The surface covered by the binder consisted of a short, proline-containing loop, the adjoining helix with its mixture of aliphatic and acidic side chains, and a phenylalanine from a loop farther along the chain. It belonged to an outer membrane lipoprotein BamD-like domain-containing protein from Sorangium cellulosum, and the binder was an antibody Fv. All structures and effects on binding described here were computational predictions, not measurements.

Target sequence: MEARRQGQPRRAIERLDRLLGRYPDSPLAEIARVERLRAIGMLGDKDRTAAEARRYLKDYPRGFGHEEATSASRAGGARP

Starting design: VH: DVQLQESGPGLVKPSQSLSLTCTVTGYSSTDLSLWNWIRQFPGNKLEWMGYIHSFGTTRYNPSLKSRISITRDTSKNQFFLQLNSVTTEDTATYYCAIVTFPNSYWGQGTLVTVSA VL: DIVLTQSPTIMSVSPGEKVTLTCSASSSVRTSRLYWYQQKPGSSPKVWIYSTSNLASGVPARFSGSGSGTSYSLTISSMEAEDAASYFCLQFTSSSSTFGGGTKLELK

Predicted starting complex, target first:
């Protein structure tokens, strides 16, 4: 899983979006959402990352990415 | 072609730990997958035990609580089950399985008997 | 935990007859998360139907699946000898998976 996420977050998002679009409720969907959130975070847009994190928390309130998404959801709203 | 093979001791004493290895050939996906352990009891009831996903996060059946650990060694294309404090009720055929949706690949299963 | 109940435990059917296997859930299950597995003696289970109604690769067209909520079924329009096997339903959530107890389908 190394080279795909290293320096290529847009390609990672594209592949994850194809999986989620075709199989939005598969057994792989939650892990795909967490990986997508991480890839979006690599793009550096804190507002987009926070919005995606809040969507994850709404859809998976007890999900395995809860702590990471909570942190990311607050970073976008903390601007002076 | 994808093949999975379970290996480990076929007999374990009560109160000890059950340890199994799943060796995977023909699959080296860098895509998302779930690496599962499932067991089948005498009488054919199936129980999902847990998985480790392709990025290393685990999820376990709550009924197995803190007794279970699933780990993997990606360099050897292997993943492992450890079940602690076993009793005779843990006697079952143990399967490993990789889920890549909609496909799944299963091992042939290995019987583990828990007996004094 | 969601309990999946399959009855009868054993069903004997003549060649050419229509077969309906049922799976009842203790609470509502998403149709996208309800699967059926086939298992023959000496072999591991295989995904047979996924997401309630989609046939896995290589599954004959005489098989179909349907259902919603707490009630799901697998149907064989005309029983063939090769269809004799055990059939298990499975449901999953974001946190766990549960199998039904299975129905053994036998040829008369």
């Amino acid at each position: 899983m190394e080279a795909r996420r290293q320096g290529q977050p847009r390609r990672a998002i594209e592949r994850l979006d194809r999986l989620l679009g075709r199989y939005p409720d598969s057994p792989l969907a939650e892990i795909a959402r967490v990986e997508r959130l991480r890839a979006i975070g690599m793009l550096g847009d804190k507002d987009r990352t926070a919005a995606e994190a809040r969507r994850y928390l709404k859809d998976y309130p007890r999900g395995f990415g809860h702590e990471e998404a909570t942190s990311a959801s607050r970073a976008g709203g903390a601007r002076p | 072609d994808v093949q999975l093979q379970e290996s480990g001791p076929g007999l374990v004493k009560p109160s000890q730990s059950l340890s199994l290895t799943c060796t995977v050939t023909g699959y080296s996906s860098t895509d998302l997958s779930l690496w599962n352990w499932i067991r089948q009891f005498p009488g054919n009831k199936l129980e999902w035990m847990g998985y480790i996903h392709s990025f290393g996060t685990t999820r376990y059946n709550p009924s197995l609580k803190s007794r279970i650990s699933i780990t993997r060694d990606t360099s050897k294309n292997q993943f492992f089950l450890q079940l602690n404090s076993v009793t005779t009720e843990d006697t079952a055929t143990y399967y490993c399985a990789i889920v890549t949706f909609p496909n799944s690949y299963w091992g042939q299963g290995t019987l583990v008997t828990v007996s004094a | 935990d969601i309990v999946l109940t399959q009855s009868p435990t054993i069903m004997s059917v003549s060649p050419g007859e229509k077969v309906t296997l049922t799976c009842s859930a203790s609470s509502s299950v998403r149709t996208s998360r309800l699967y059926w597995y086939q298992q023959k003696p000496g072999s591991s289970p295989k995904v047979w139907i996924y997401s309630t109604s989609n046939l896995a690769s290589g599954v004959p067209a005489r098989f179909s699946g349907s259902g919603s909520g707490t009630s799901y079924s697998l149907t064989i329009s005309s029983m063939e000898a090769e269809d004799a096997a055990s059939y298990f339903c499975l449901q999953f959530t974001s946190s766990s998976s549960t199998f039904g107890g299975g129905t053994k389908l036998e040829l008369k």

Binder residues are marked HC (heavy chain) or LC (light chain), and unmarked residues belong to the target. Numbering is sequential along each chain and follows no antibody convention. Each design was made from the running best, initially the starting Fv, and compared with it.

The first design, HC Thr30Val, ranked about level with the start. In CDR-H1, the threonine had only grazed Met1, whereas the similarly shaped but nonpolar valine rested against Glu2. This small exchange at the target's N terminus brought no evident advantage and was not retained.

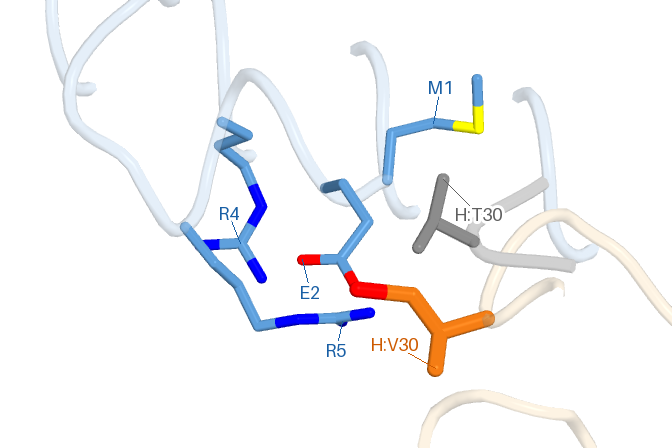
HC Thr30Val beside Met1, Glu2, Arg4 and Arg5, with the old side chain in gray, the new one in orange and target residues in blue. Dashes in these pictures mark polar contacts in a single prediction; the text follows the consensus of the predictions, so the two can differ.

HC Ser33Pro + LC Tyr35Trp underperformed in silico and was discarded. The CDR-H1 serine had made marginal contact with Leu28, as had the CDR-L1 tyrosine with Pro27. The altered Fv could not be placed reliably on the target, so this design could not distinguish the effect of a rigid proline from that of a larger aromatic ring.

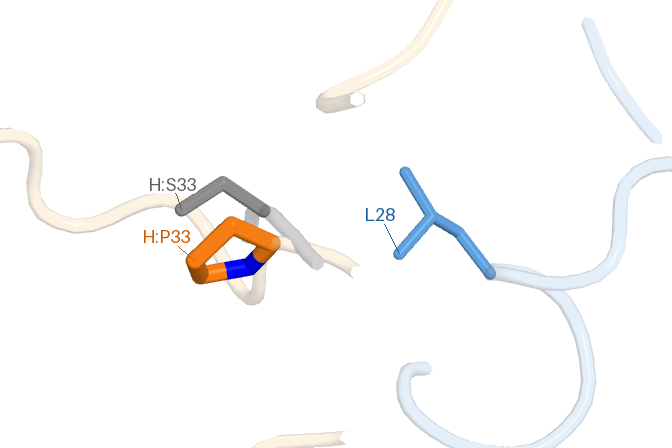
HC Ser33Pro beside Leu28.

With LC Arg30Lys + Ser32Ala, predicted binding was essentially unchanged. Both CDR-L1 positions faced Asp25. Lysine preserved the salt bridge made by arginine, while alanine stayed against the aspartate but gave up the serine's hydrogen bond. LC Arg33 also ceased to pack there. The lost contacts therefore appeared dispensable, and the starting design remained the running best.

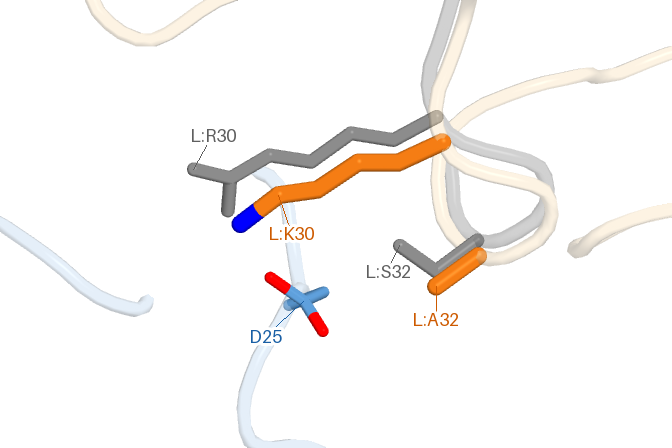
LC Arg30Lys + Ser32Ala around Asp25.

HC Ser33Pro on its own ranked lower and was rejected. The serine's glancing contact with Leu28 again gave way to a complex with no dependable binding geometry, so proline was sufficient for a loss without the tryptophan. Because proline restricts the backbone and lacks an amide hydrogen, it may have distorted CDR-H1 between HC Leu32 and HC Leu34, both of which lay against the target.

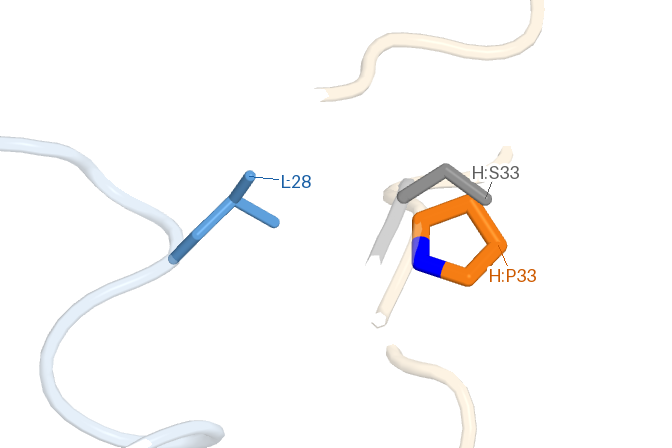
The single replacement HC Ser33Pro, with Leu28.

HC Thr57Phe was computed to be roughly neutral and was not kept. This CDR-H2 position lay against Phe64 both before and after the replacement. Pairing two aromatic rings can be favorable, but here it apparently offered little beyond what threonine supplied.

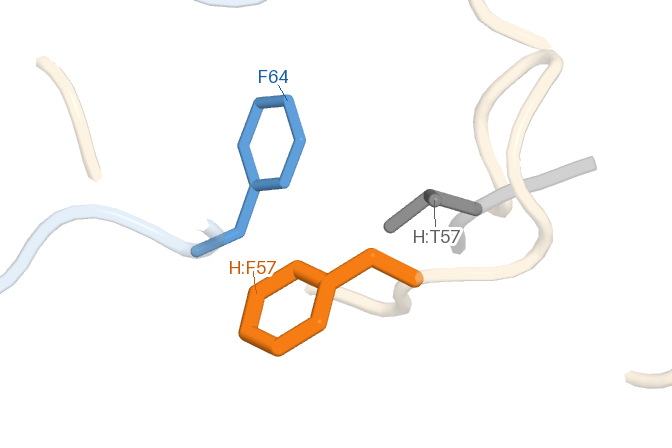
HC Thr57Phe next to Phe64.

The next design, HC Thr30Ile, left the ranking much as it was and was set aside. Isoleucine, like threonine, merely brushed Met1. Together with the valine result, this suggested that a hydrophobic side chain had little to gain at this edge of the starting interface.

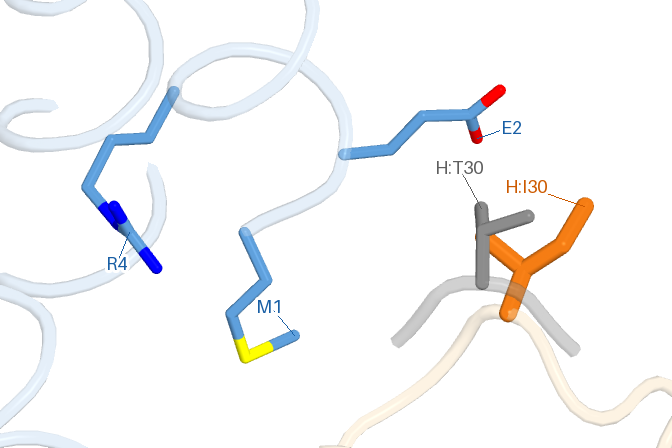
HC Thr30Ile near Met1, Glu2 and Arg4.

HC His53Asn + Phe101Leu outperformed the starting design in silico and became the running best. In CDR-H2, histidine had contacted Ile31 and Phe64, and the smaller asparagine kept only Ile31. In CDR-H3, leucine maintained the phenylalanine's packing against Tyr23, Ser26 and Leu28, but exchanged Pro27 for Leu19. A hydrophobic residue thus still occupied this largely nonpolar patch. The contacts gave no clear reason for the gain, and neither replacement could be credited separately.

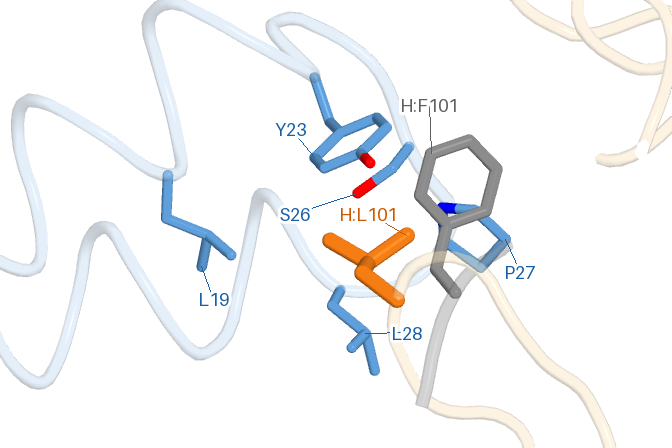
HC Phe101Leu among Leu19, Tyr23, Ser26, Pro27 and Leu28.

The design carrying HC Tyr51Leu + Pro102Val was predicted to bind more weakly and was dropped. Neither tyrosine nor leucine at the CDR-H2 position touched the target consistently, and valine in CDR-H3 met Tyr23 as proline had. The losses lay elsewhere: HC Leu101 left Ser26, and Asp25 lost both its salt bridge to LC Arg30 and its packing against LC Arg33. One or both of the original residues may have helped to position the binding loops.

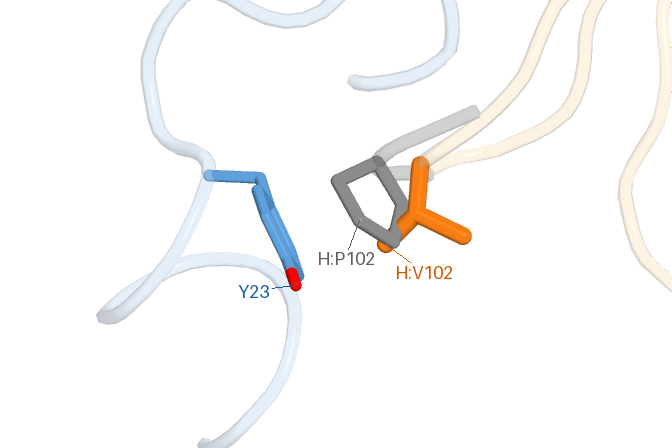
HC Pro102Val beside Tyr23.

LC Phe92Leu + Ser94Gly was computed to be favorable, and both CDR-L3 replacements were carried forward. Leucine kept the phenylalanine's contact with Pro27 but not with Ser26. The serine had skimmed Glu30 and Tyr60, whereas glycine lay at the fringe of Pro27, Ile31 and Phe64. The Fv also moved on the target. HC Leu32 left Met1 and gained Leu19 and Leu28, HC Leu34 exchanged Pro27 for Ile31, and HC Asn53 lost Ile31. In this pose, HC Asn53 and HC Thr57 were hydrogen-bonded to Glu35. Reduced bulk in CDR-L3 may have let the heavy chain settle against the helices, although the two replacements were not tested apart.

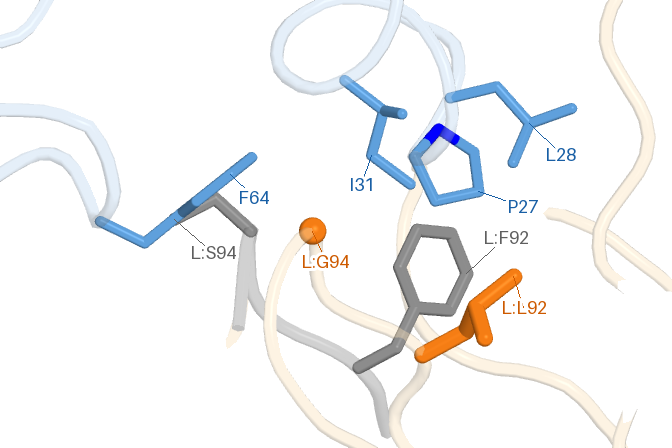
LC Phe92Leu + Ser94Gly with Pro27, Leu28, Ile31 and Phe64, the previous binder superposed on the new pose.

HC Phe55Tyr ranked lower than the running best and was not adopted. The CDR-H2 phenylalanine had packed against Arg4, Leu16 and Glu35, with a backbone hydrogen bond to Arg4. Tyrosine instead lay against Ile31, Val34, Glu35, Arg38 and Phe64, and hydrogen-bonded to Glu35 and Arg38. Meanwhile HC Leu32 lost Leu19, HC Leu34 lost Ile31, and LC Ser32 lost a hydrogen bond to the Asp25 backbone. The added hydroxyl seemed to find polar partners at the expense of more valuable hydrophobic packing.

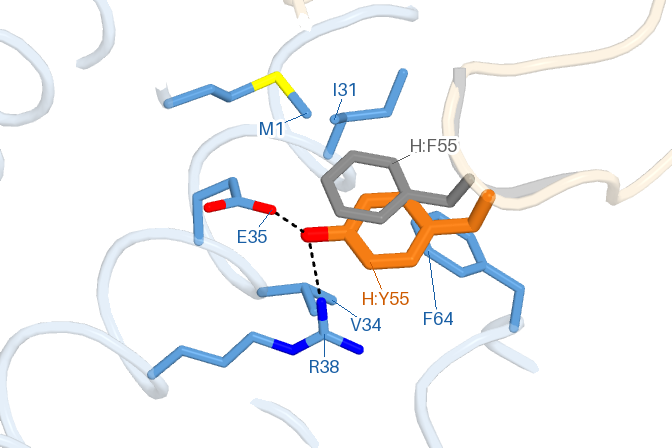
HC Phe55Tyr with Ile31, Val34, Glu35, Arg38 and Phe64, the previous binder superposed on the new pose.

HC Thr30Lys + LC Leu92Asn underperformed by a wide margin in silico and was rejected. HC Thr30, peripheral at the start, by now formed a hydrogen bond with Arg15. Lysine lost that bond and only grazed Met1, perhaps because its positive charge was unwelcome beside the arginine. The asparagine still met Pro27, but offered a polar amide to a nonpolar ring. The Fv shifted, and LC Ser32 lost its bond to the Asp25 backbone. Either replacement could have been responsible.

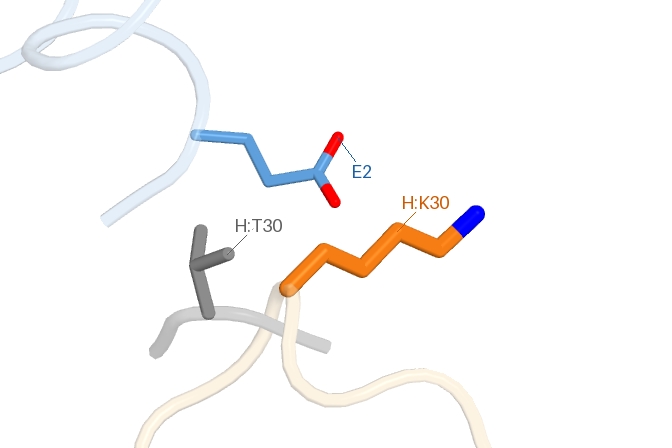
HC Thr30Lys with Glu2, the previous binder overlaid on the new pose.

For HC Thr57Asn + Arg59Tyr, the prediction was much weaker binding, and the running best stood. In CDR-H2, the threonine had hydrogen-bonded to Glu35 and Arg38, whereas asparagine simply rested on Phe64. Tyrosine kept the arginine's contact with Phe64, removed a positive charge close to Arg38 and added a hydrogen bond to Glu30. However, the pose changed: HC Phe55 moved from Leu16 to Arg38 and Phe64, HC Leu32 lost Leu28, and HC Asn53 lost its bond to Glu35. The threonine, replaceable when it faced Phe64, may have become important once it had polar partners, though its effect was not isolated.

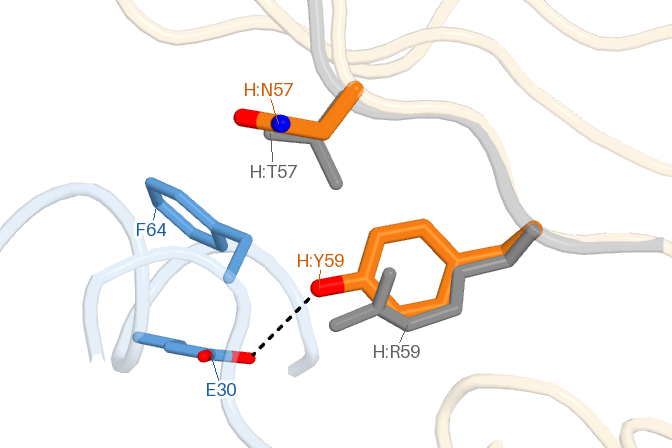
HC Thr57Asn + Arg59Tyr with Glu30 and Phe64, the previous binder overlaid on the new pose.

HC Tyr51Met was computed to be strongly unfavorable and was discarded. In the running best this tyrosine leaned on Ile31, while methionine made no lasting contact. The Fv moved, with HC Phe55 leaving Leu16 for Ile31, Val34 and Arg38. Once more HC Leu32 lost Leu28, and HC Asn53 lost its bond to Glu35. The rigid ring probably buttressed the binding site in a way that a flexible chain could not, a reading also compatible with the earlier design that placed leucine here.

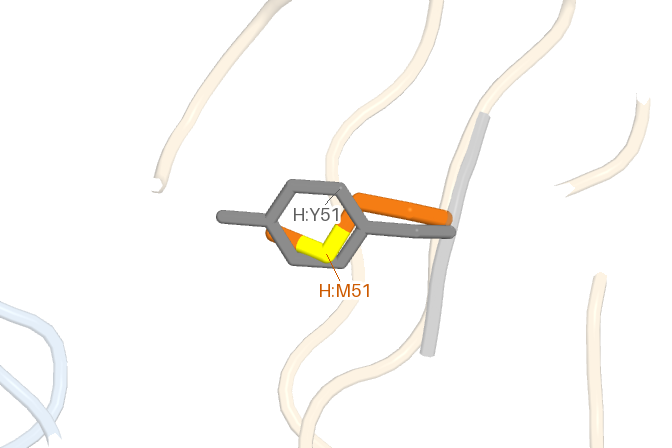
HC Tyr51Met, the previous binder superposed on the new pose, with no target residue near enough to be drawn.

HC Thr57Tyr + LC Ser95Gly ranked far lower and was not retained. Tyrosine traded the threonine's hydrogen bonds to Glu35 and Arg38 for packing against Phe64, while glycine in CDR-L3 gave up the serine's contact with that same ring. In the displaced complex, HC Leu34 gained Pro27 and HC Phe55 exchanged Leu16 for Ile31. The contacts of HC Leu32 with Leu28 and of HC Asn53 with Glu35 disappeared again. This recurring pattern suggested that the polar network and the helix packing depended on one another, although the cost could not be assigned to either replacement.

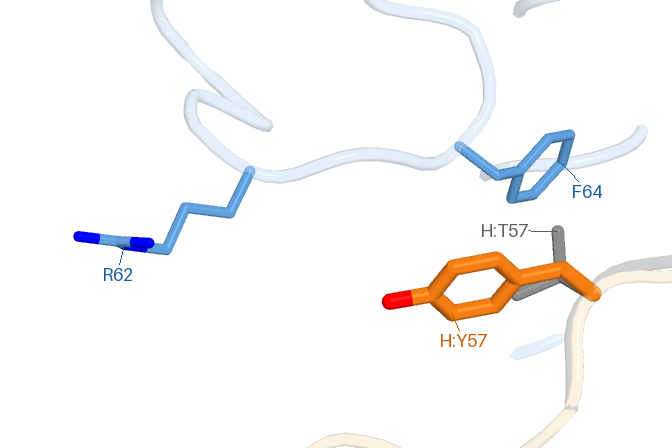
HC Thr57Tyr with Arg62 and Phe64, the previous binder overlaid on the new pose.

HC Leu101Phe was predicted to bind much more tightly and became the running best. The restored CDR-H3 phenylalanine kept leucine's contacts with Tyr23, Ser26 and Leu28 and added Pro27. Elsewhere HC Phe55 gained Ala12, while packing was lost between HC Leu32 and Leu28, LC Ser32 and Asp25, and LC Leu92 and Pro27. Aromatic rings pack well against proline, and the broader side chain plausibly filled this site better. The result also hinted that the earlier paired gain had come from HC His53Asn, although the pose had changed in between.

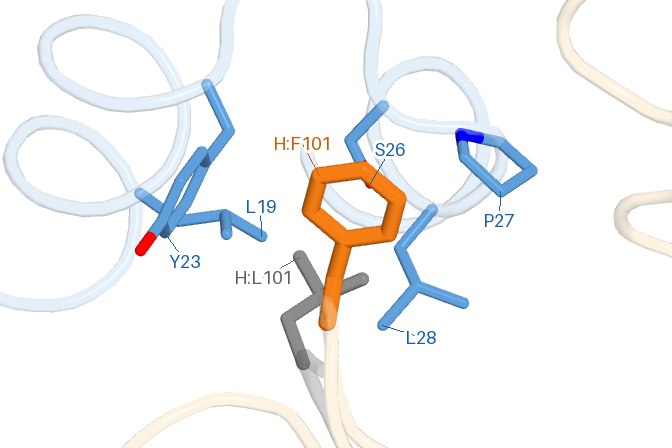
HC Leu101Phe among Leu19, Tyr23, Ser26, Pro27 and Leu28.

This design was the best overall. It ranked far higher than the start, had a confidently predicted interface, and carried the net replacements HC His53Asn + LC Phe92Leu + LC Ser94Gly.

Final design: VH: DVQLQESGPGLVKPSQSLSLTCTVTGYSSTDLSLWNWIRQFPGNKLEWMGYINSFGTTRYNPSLKSRISITRDTSKNQFFLQLNSVTTEDTATYYCAIVTFPNSYWGQGTLVTVSA VL: DIVLTQSPTIMSVSPGEKVTLTCSASSSVRTSRLYWYQQKPGSSPKVWIYSTSNLASGVPARFSGSGSGTSYSLTISSMEAEDAASYFCLQLTGSSSTFGGGTKLELK

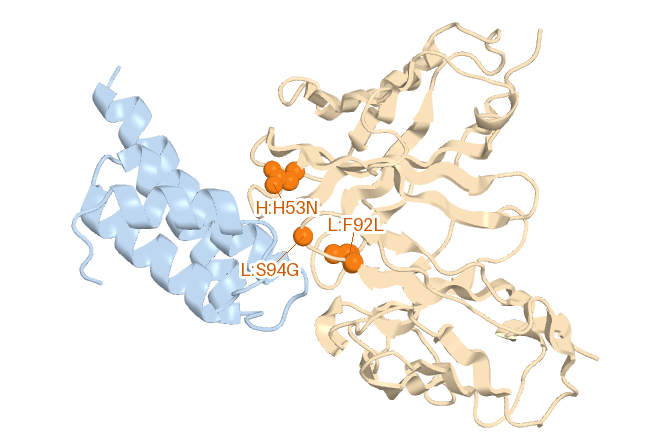
The whole final complex, with the target in pale blue, the binder in pale orange and side chains that differ from the start as orange spheres.

The predictions favored a binder whose heavy chain covered the target's hydrophobic surface. Phenylalanine at HC 101 lay across the stretch from Tyr23 to Leu28, leucines at HC 32 and HC 34 together covered Leu16, Leu19, Leu28, Ile31 and Ala32, and phenylalanine at HC 55 reached Ala12 and Leu16. Short polar side chains suited the charged border, where HC Asn53 and HC Thr57 bonded to Glu35, the latter also to Arg38, and HC Thr30 and HC Asp31 engaged Arg15 and Arg18, respectively. In the light chain, the smaller pair LC Leu92 and LC Gly94 was preferred, while LC Arg33 formed a salt bridge with Glu30 and LC Ser95 met Phe64.

The predictions disfavored proline at HC 33, tyrosine at HC 55 and loss of the aromatic ring at HC 51. On the weaker evidence of paired replacements, they also argued against exchanging HC Thr30 or HC Thr57 once these had hydrogen-bond partners. New local contacts tended not to pay when they drew HC Phe55 away from Leu16 or broke the network around Glu35.